Mutations in a minibinder against a Rhabditida NR LBD domain-containing protein

The binder covered a largely hydrophobic surface of this Rhabditida NR LBD domain-containing protein, made up of helical segments, a short exposed strand and the neighbouring loops. All structures and binding outcomes described here came from computation, not measurement.

Target sequence: MGREKDVSTRLIRPTIPEFDISRLLLFVERWDPDWEHDASIKIFDEGIAQYMLTDIESHYKYMAALILSKPSLRCRLVDKEPDDILDAEGNRITLVRRFRPAFV

Starting binder, 69 residues: QAKEILELFLSLTGKSKDKVAKKLRKKFIKEAESRNIKKMPIEEFFSFLVSFLYENRDLFNEEEEEEEQ

The two are predicted to dock like this:
């Protein structure tokens, strides 16, 4: 049960190298307004006002929120920095540590 | 020109109200359905996002005009 925090979407960075367009389309088509406030998006605090996404579902909610131009998200802070994450099929994805979006 | 587009993108990010968000959703669905790409590098998502919000920037102005009336 980690802490919850409102985080500007500009301070969140992805940690996967690629994504499925069809899955992103599904999250945008079925966007749930509760995802903005229910703290289902999980992040890890990297310091210097930057947060990394820590699981695959959080990535798709985050990307959908950006497409819809949402300013901030209620996120759950996890205590441990993960080494990898599982994709939707259960395959391990090594986290990308060097990616910074143009607006971070 | 790329710098100007990026600066406009940054100014638009987070200005979405519910009505604009619904229109952006509709526009994204139409654009995504026309593409035949299954996987995309995450870097290309952000390039797309900048262009997408820029192309739809007028939606944010329309909302402001309606609210002033």

Each mutant was compared with the baseline, the best design up to that point, which was initially the starting binder. Mutations came in pairs, so the role of either one could only be inferred. Residues belong to the binder unless labelled as the target's.

1. F45->I and L53->A altered helix 3, where F45 lay against target F19, L24, M63, L66 and I67, and L53 grazed target I67 and S69. The mutant was expected to be a much weaker binder. It had no reliable pose, perhaps because two smaller side chains left the hydrophobic surface underfilled.

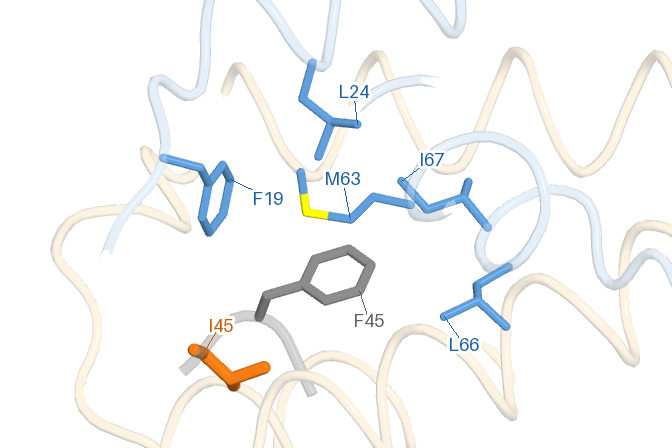
F45->I beside target F19, L24, M63, L66 and I67, with the old side chain gray, the new one orange and target residues blue. These views use one predicted model apiece and draw its polar contacts as dashes; a bond that most other predictions lack is treated as absent in the text.

2. R25->N was paired with F46->E. R25 had rested on target V28 and L68, and F46 among target P14, Y62, L66, F99, P101 and F103. The pair was predicted to be severely damaging. No dependable placement emerged; burying a carboxylate among nonpolar residues was probably costly.

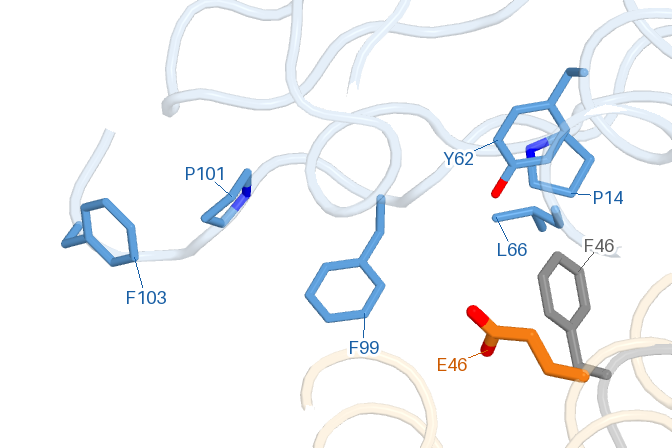
F46->E with target P14, Y62, L66, F99 and F103.

3. F46->I replaced the same ring, while L53->I changed a marginal contact with target I67 and S69. Predicted binding diminished sharply. The binder shifted, and neither isoleucine held a steady contact, suggesting that hydrophobicity alone was insufficient at position 46.

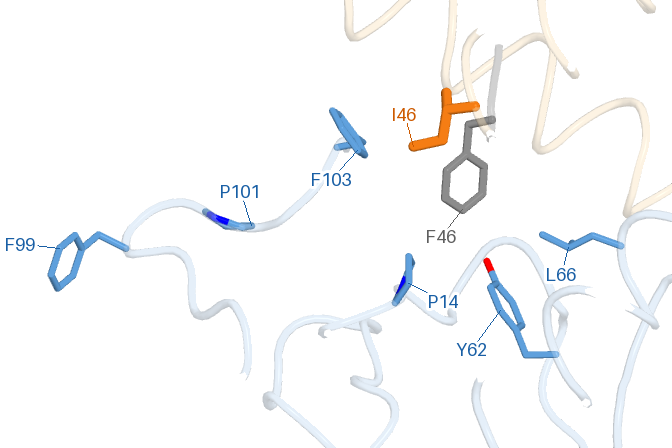
F46->I with target P14, Y62, L66, F99 and F103.

4. A21->W enlarged a residue that skimmed target L68 and K70, and K38->Y changed one whose backbone hydrogen-bonded to target I21. A far weaker binder was expected. Its position was uncertain, and tryptophan may have been too bulky for the gap beside helix 2.

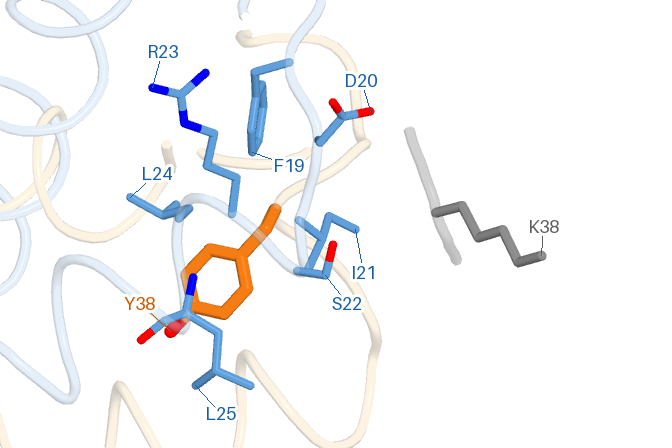
K38->Y near target D20, I21, S22 and R23.

5. F9->M and F28->V removed two rings. F9 had no persistent contact, whereas F28 spanned target L24, L25, V28 and I67. Together they were predicted to diminish binding greatly. M9 merely brushed target L66, and V28 retained only target L25 and I67, apparently too short to bridge the patch.

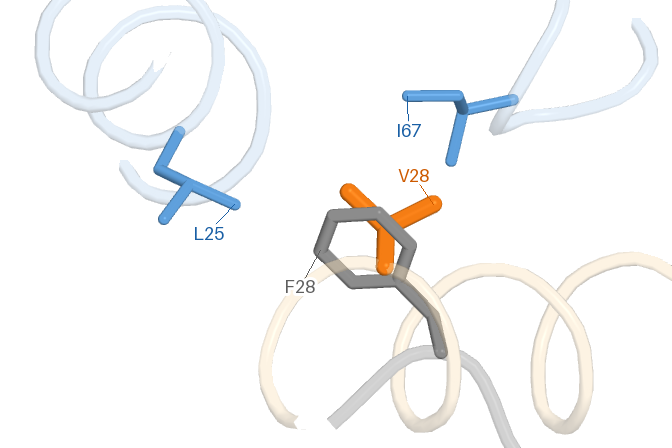
F28->V with target L25 and I67.

6. F45->L and F46->Y changed the adjacent rings facing target F19 and M63, and target Y62 and F103, respectively. These mutations were predicted to be tolerated, with no clear gain, and were not kept. L45 lost target L66 and I67. Y46 preserved most of its packing and hydrogen-bonded to target Y62, possibly compensating.

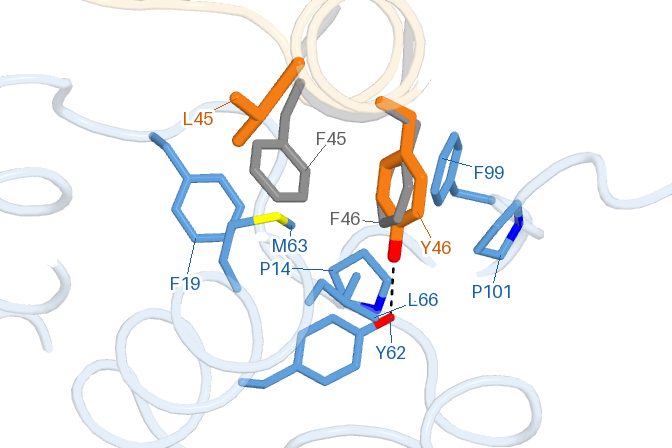
F46->Y and F45->L with target F19, Y62, M63, L66 and F99.

7. L10->A and L24->F replaced leucines lying on target R10 and L68, respectively. The mutant was expected to be a weaker binder. A10 scarcely reached target R10, F24 met target I67 instead, and F28 lost target V28 and I67. The added bulk may have displaced helix 2.

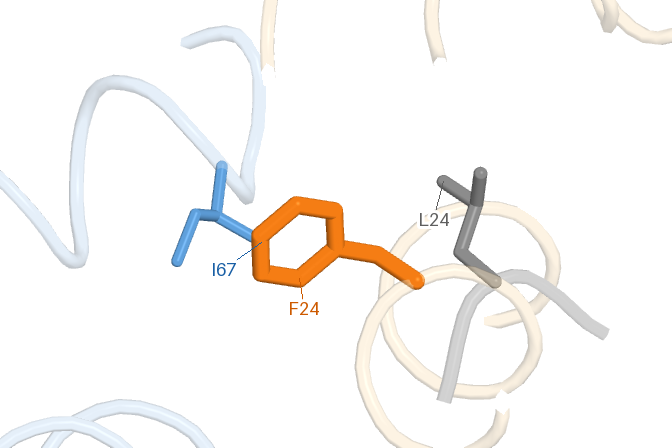
L24->F beside target I67.

8. S11->A removed a hydroxyl at the fringe of target R10, and F46->Y added one to the ring beside target Y62. Predicted binding was essentially unchanged, and the baseline stayed. A11 made no lasting contact. Y46 again hydrogen-bonded to target Y62 and kept target P14, F99, P101 and F103, consistent with a site suited to aromatic rings.

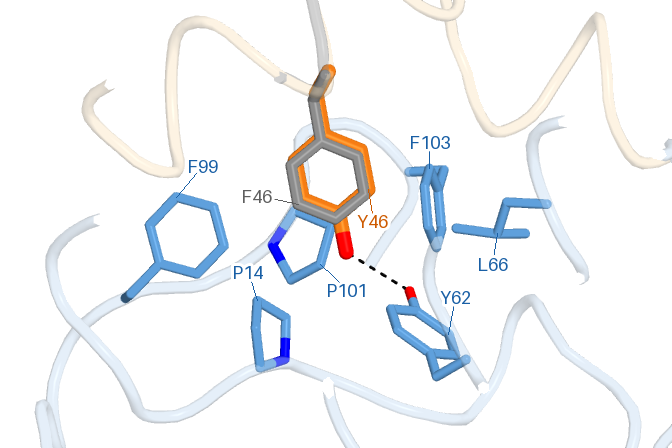
F46->Y with target P14, Y62, F99, P101 and F103.

9. L10->M changed the residue against target R10, and S16->A one without a regular partner. Both together were predicted to be tolerated, though not advantageous, and neither was retained. M10 kept the packing and added a backbone hydrogen bond to target R10, while A16 reached target S69. Methionine seemed an adequate substitute for leucine.

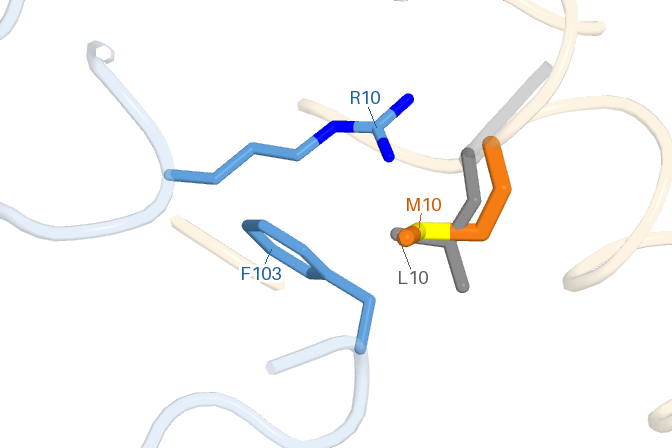
L10->M with target R10 and F103.

10. S11->H, at the edge of target R10, accompanied M40->E. M40 had paired its backbone with target F19 and laid its side chain on target F19 and I21. The combination was predicted to be highly damaging. No convincing complex formed, plausibly because a charge replaced the nonpolar cover over the strand pairing.

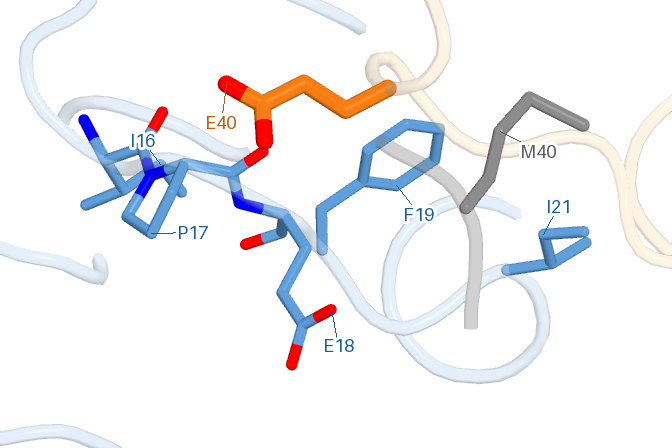
M40->E with target E18, F19 and I21.

11. I29->A trimmed a side chain touching target L25 and E29, and K38->E reversed the charge of the residue backbone-bonded to target I21. The pair was predicted to boost binding and became the baseline. A29 only grazed target L25, E38 kept its hydrogen bond, and F9 and K17 gained target S69, although F28 lost target V28 and I67. Helix 2 may have settled differently; the contacts did not explain any benefit from the charge reversal.

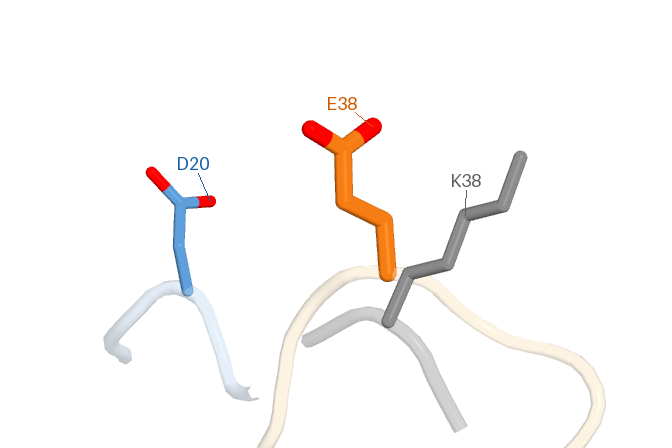
K38->E near target D20.

12. F45->L, at the ring now on target F19, L24, M63 and I67, was combined with V50->I, at a position lacking steady contact. This mutant was expected to be a much weaker binder. It found no trustworthy pose. Since mutant 6 had tolerated L45, the cause could have been I50, the absence of Y46 or the changed baseline.

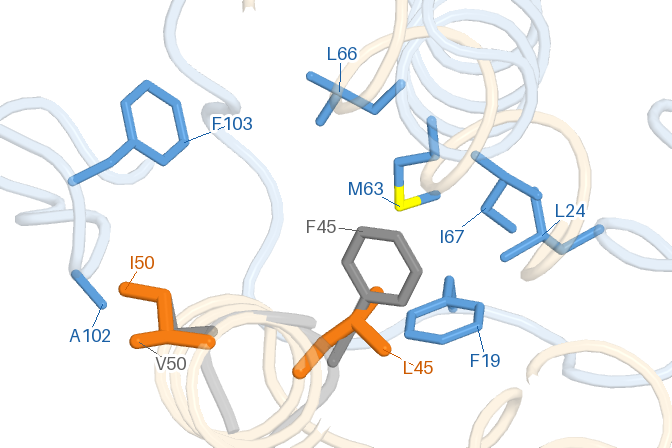
F45->L and V50->I with target F19, L24, M63, I67 and F103.

13. A21->V enlarged a residue on target L68. I42->V shortened one that contacted target P14, P17, F19, M63 and F99. The mutations were predicted to be advantageous and joined A29 and E38 in the baseline. V21 stayed on target L68. V42 kept its backbone hydrogen bond to target P17 and exchanged target F19 and M63 for I16 and E18, while F28 regained target I67. Small size adjustments may have improved the fit.

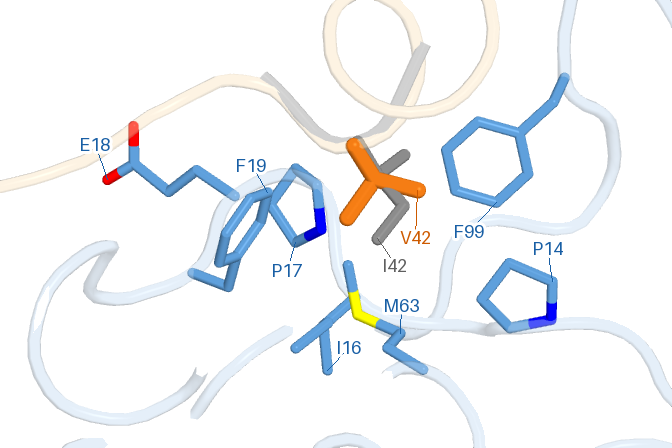
I42->V with target P14, I16, P17, E18 and F99.

14. L24->Q made the residue on target I67 polar, and E38->R placed a positive charge at the backbone link to target I21. Binding was predicted to diminish greatly. The pose was unresolved. Glutamine likely suited the nonpolar contact poorly, though arginine may also have contributed.

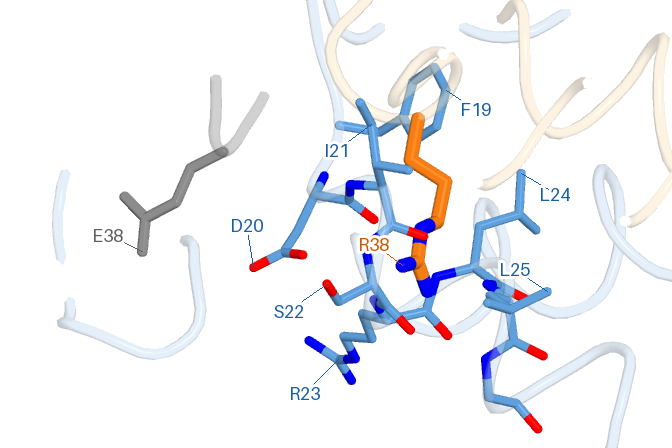
E38->R near target D20, I21, S22 and R23.

15. F9->V and F46->M replaced rings lying, respectively, on target S69 and on target P14, Y62, L66 and F103. The expected result was a far weaker binder. V9 had no stable contact, M46 kept only target L66, and E7 lost its salt bridge to target R10. A flexible chain apparently could not replace the broad ring at position 46.

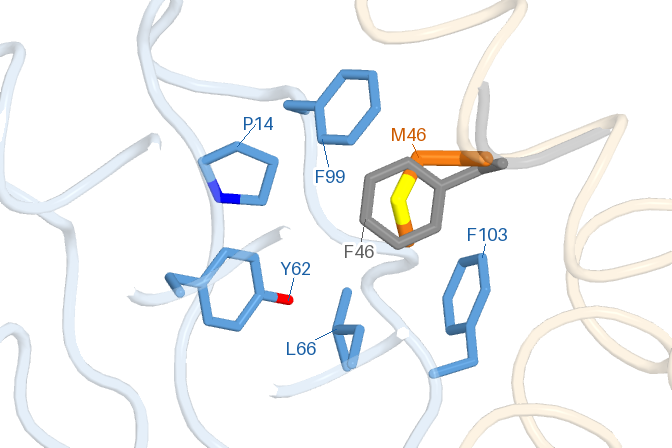
F46->M with target P14, Y62, L66 and F103.

16. K17->N shortened a residue hydrogen-bonded to the backbone of target S69, and F28->I changed the ring across target I21, L24, L25 and I67. The pair was predicted to be damaging. N17 still hydrogen-bonded to target S69, but I28 reached only target L25 and I67, as valine had, again suggesting insufficient coverage.

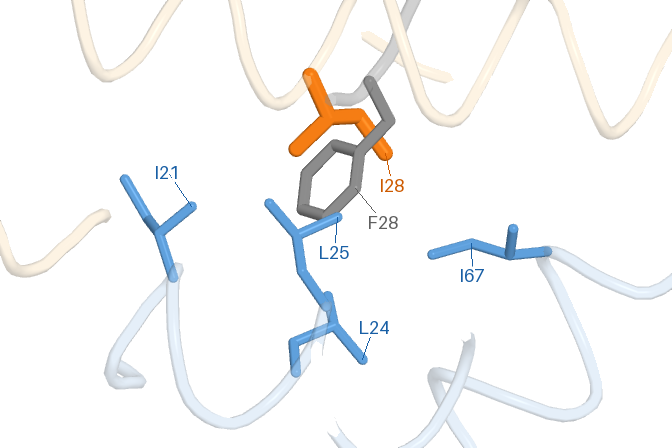
F28->I with target I21, L24, L25 and I67.

17. F9->H and R25->N put smaller polar groups where F9 had met target S69 and R25 had met target V28 and L68. Predicted binding fell steeply. No pose could be assigned with confidence. Asparagine probably lacked the long aliphatic stem that let arginine cover nonpolar residues.

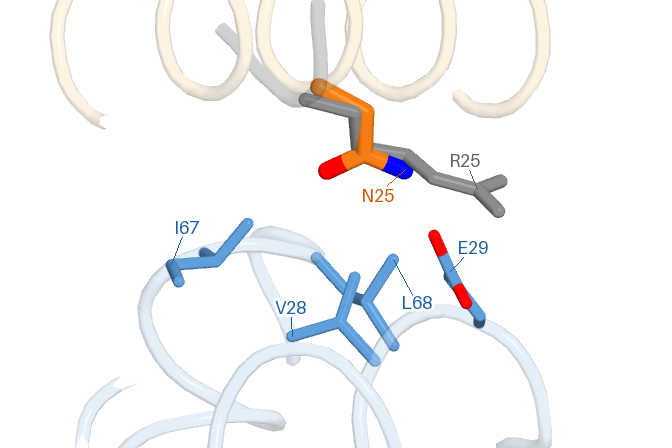
R25->N with target V28, E29, I67 and L68.

18. E7->D shortened the salt-bridge partner of target R10, and R25->L replaced the arginine on target V28 and L68. These changes were predicted to be strongly damaging. D7 touched target R10 without the salt bridge, and L25 kept only target V28. Reach seemed to matter at both positions.

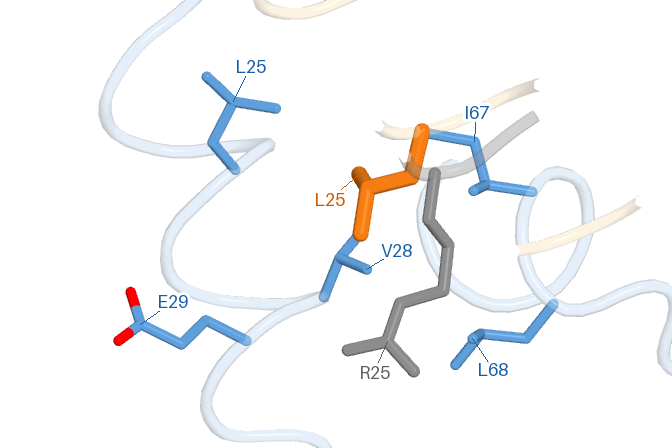
R25->L with target L25, V28, E29 and L68.

19. K17->L removed the amine from the residue bonded to target S69, and A29->M lengthened one just brushing target L25. The mutant was expected to be a weaker binder. L17 hardly touched target S69, and M29 gained no packing, so the lost hydrogen bond probably went uncompensated.

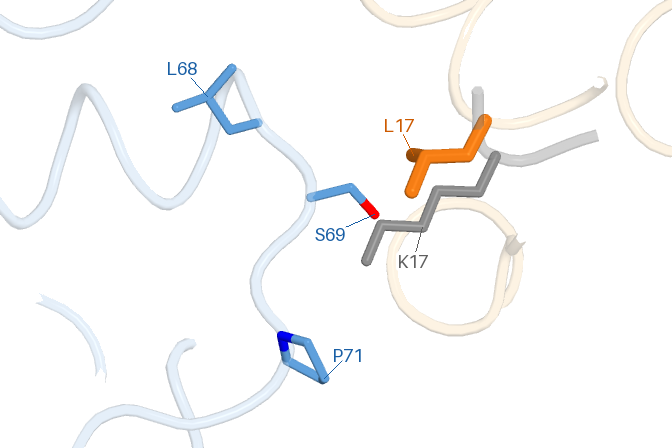
K17->L with target L68, S69 and P71.

The best design overall was mutant 13, carrying A21->V, I29->A, K38->E and I42->V. It was expected to be a much stronger binder than the starting design, and its interface was modelled with confidence.

Final binder: QAKEILELFLSLTGKSKDKVVKKLRKKFAKEAESRNIEKMPVEEFFSFLVSFLYENRDLFNEEEEEEEQ

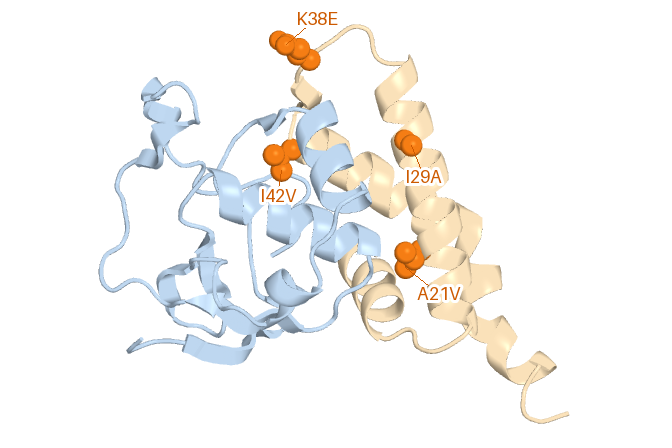
The final complex, with the target pale blue, the binder pale orange and side chains differing from the start as orange spheres.

The predictions favored three rings on the target's hydrophobic surface: F28 across target I21, L24, L25 and I67; F45 on target F19, L24, M63 and I67; and phenylalanine or tyrosine at 46, against target P14, Y62 and F103. Leucine at 45 was tolerated in only one context. Alongside these, the backbones of E38, M40 and V42 bonded to target I21, F19 and P17, with nonpolar side chains preferred at 40 and 42.

At the rim, the predictions favored long side chains: E7 and leucine or methionine at 10 for target R10, K17 for target S69, and R25 over target V28 and L68. They also favored keeping F9 and L24, with compact residues at 21 and 29. Features to avoid, judging from paired mutations, were non-aromatic residues at 28 or 46, charge at 40 or 46, tryptophan at 21, and shortened side chains at 7 or 25.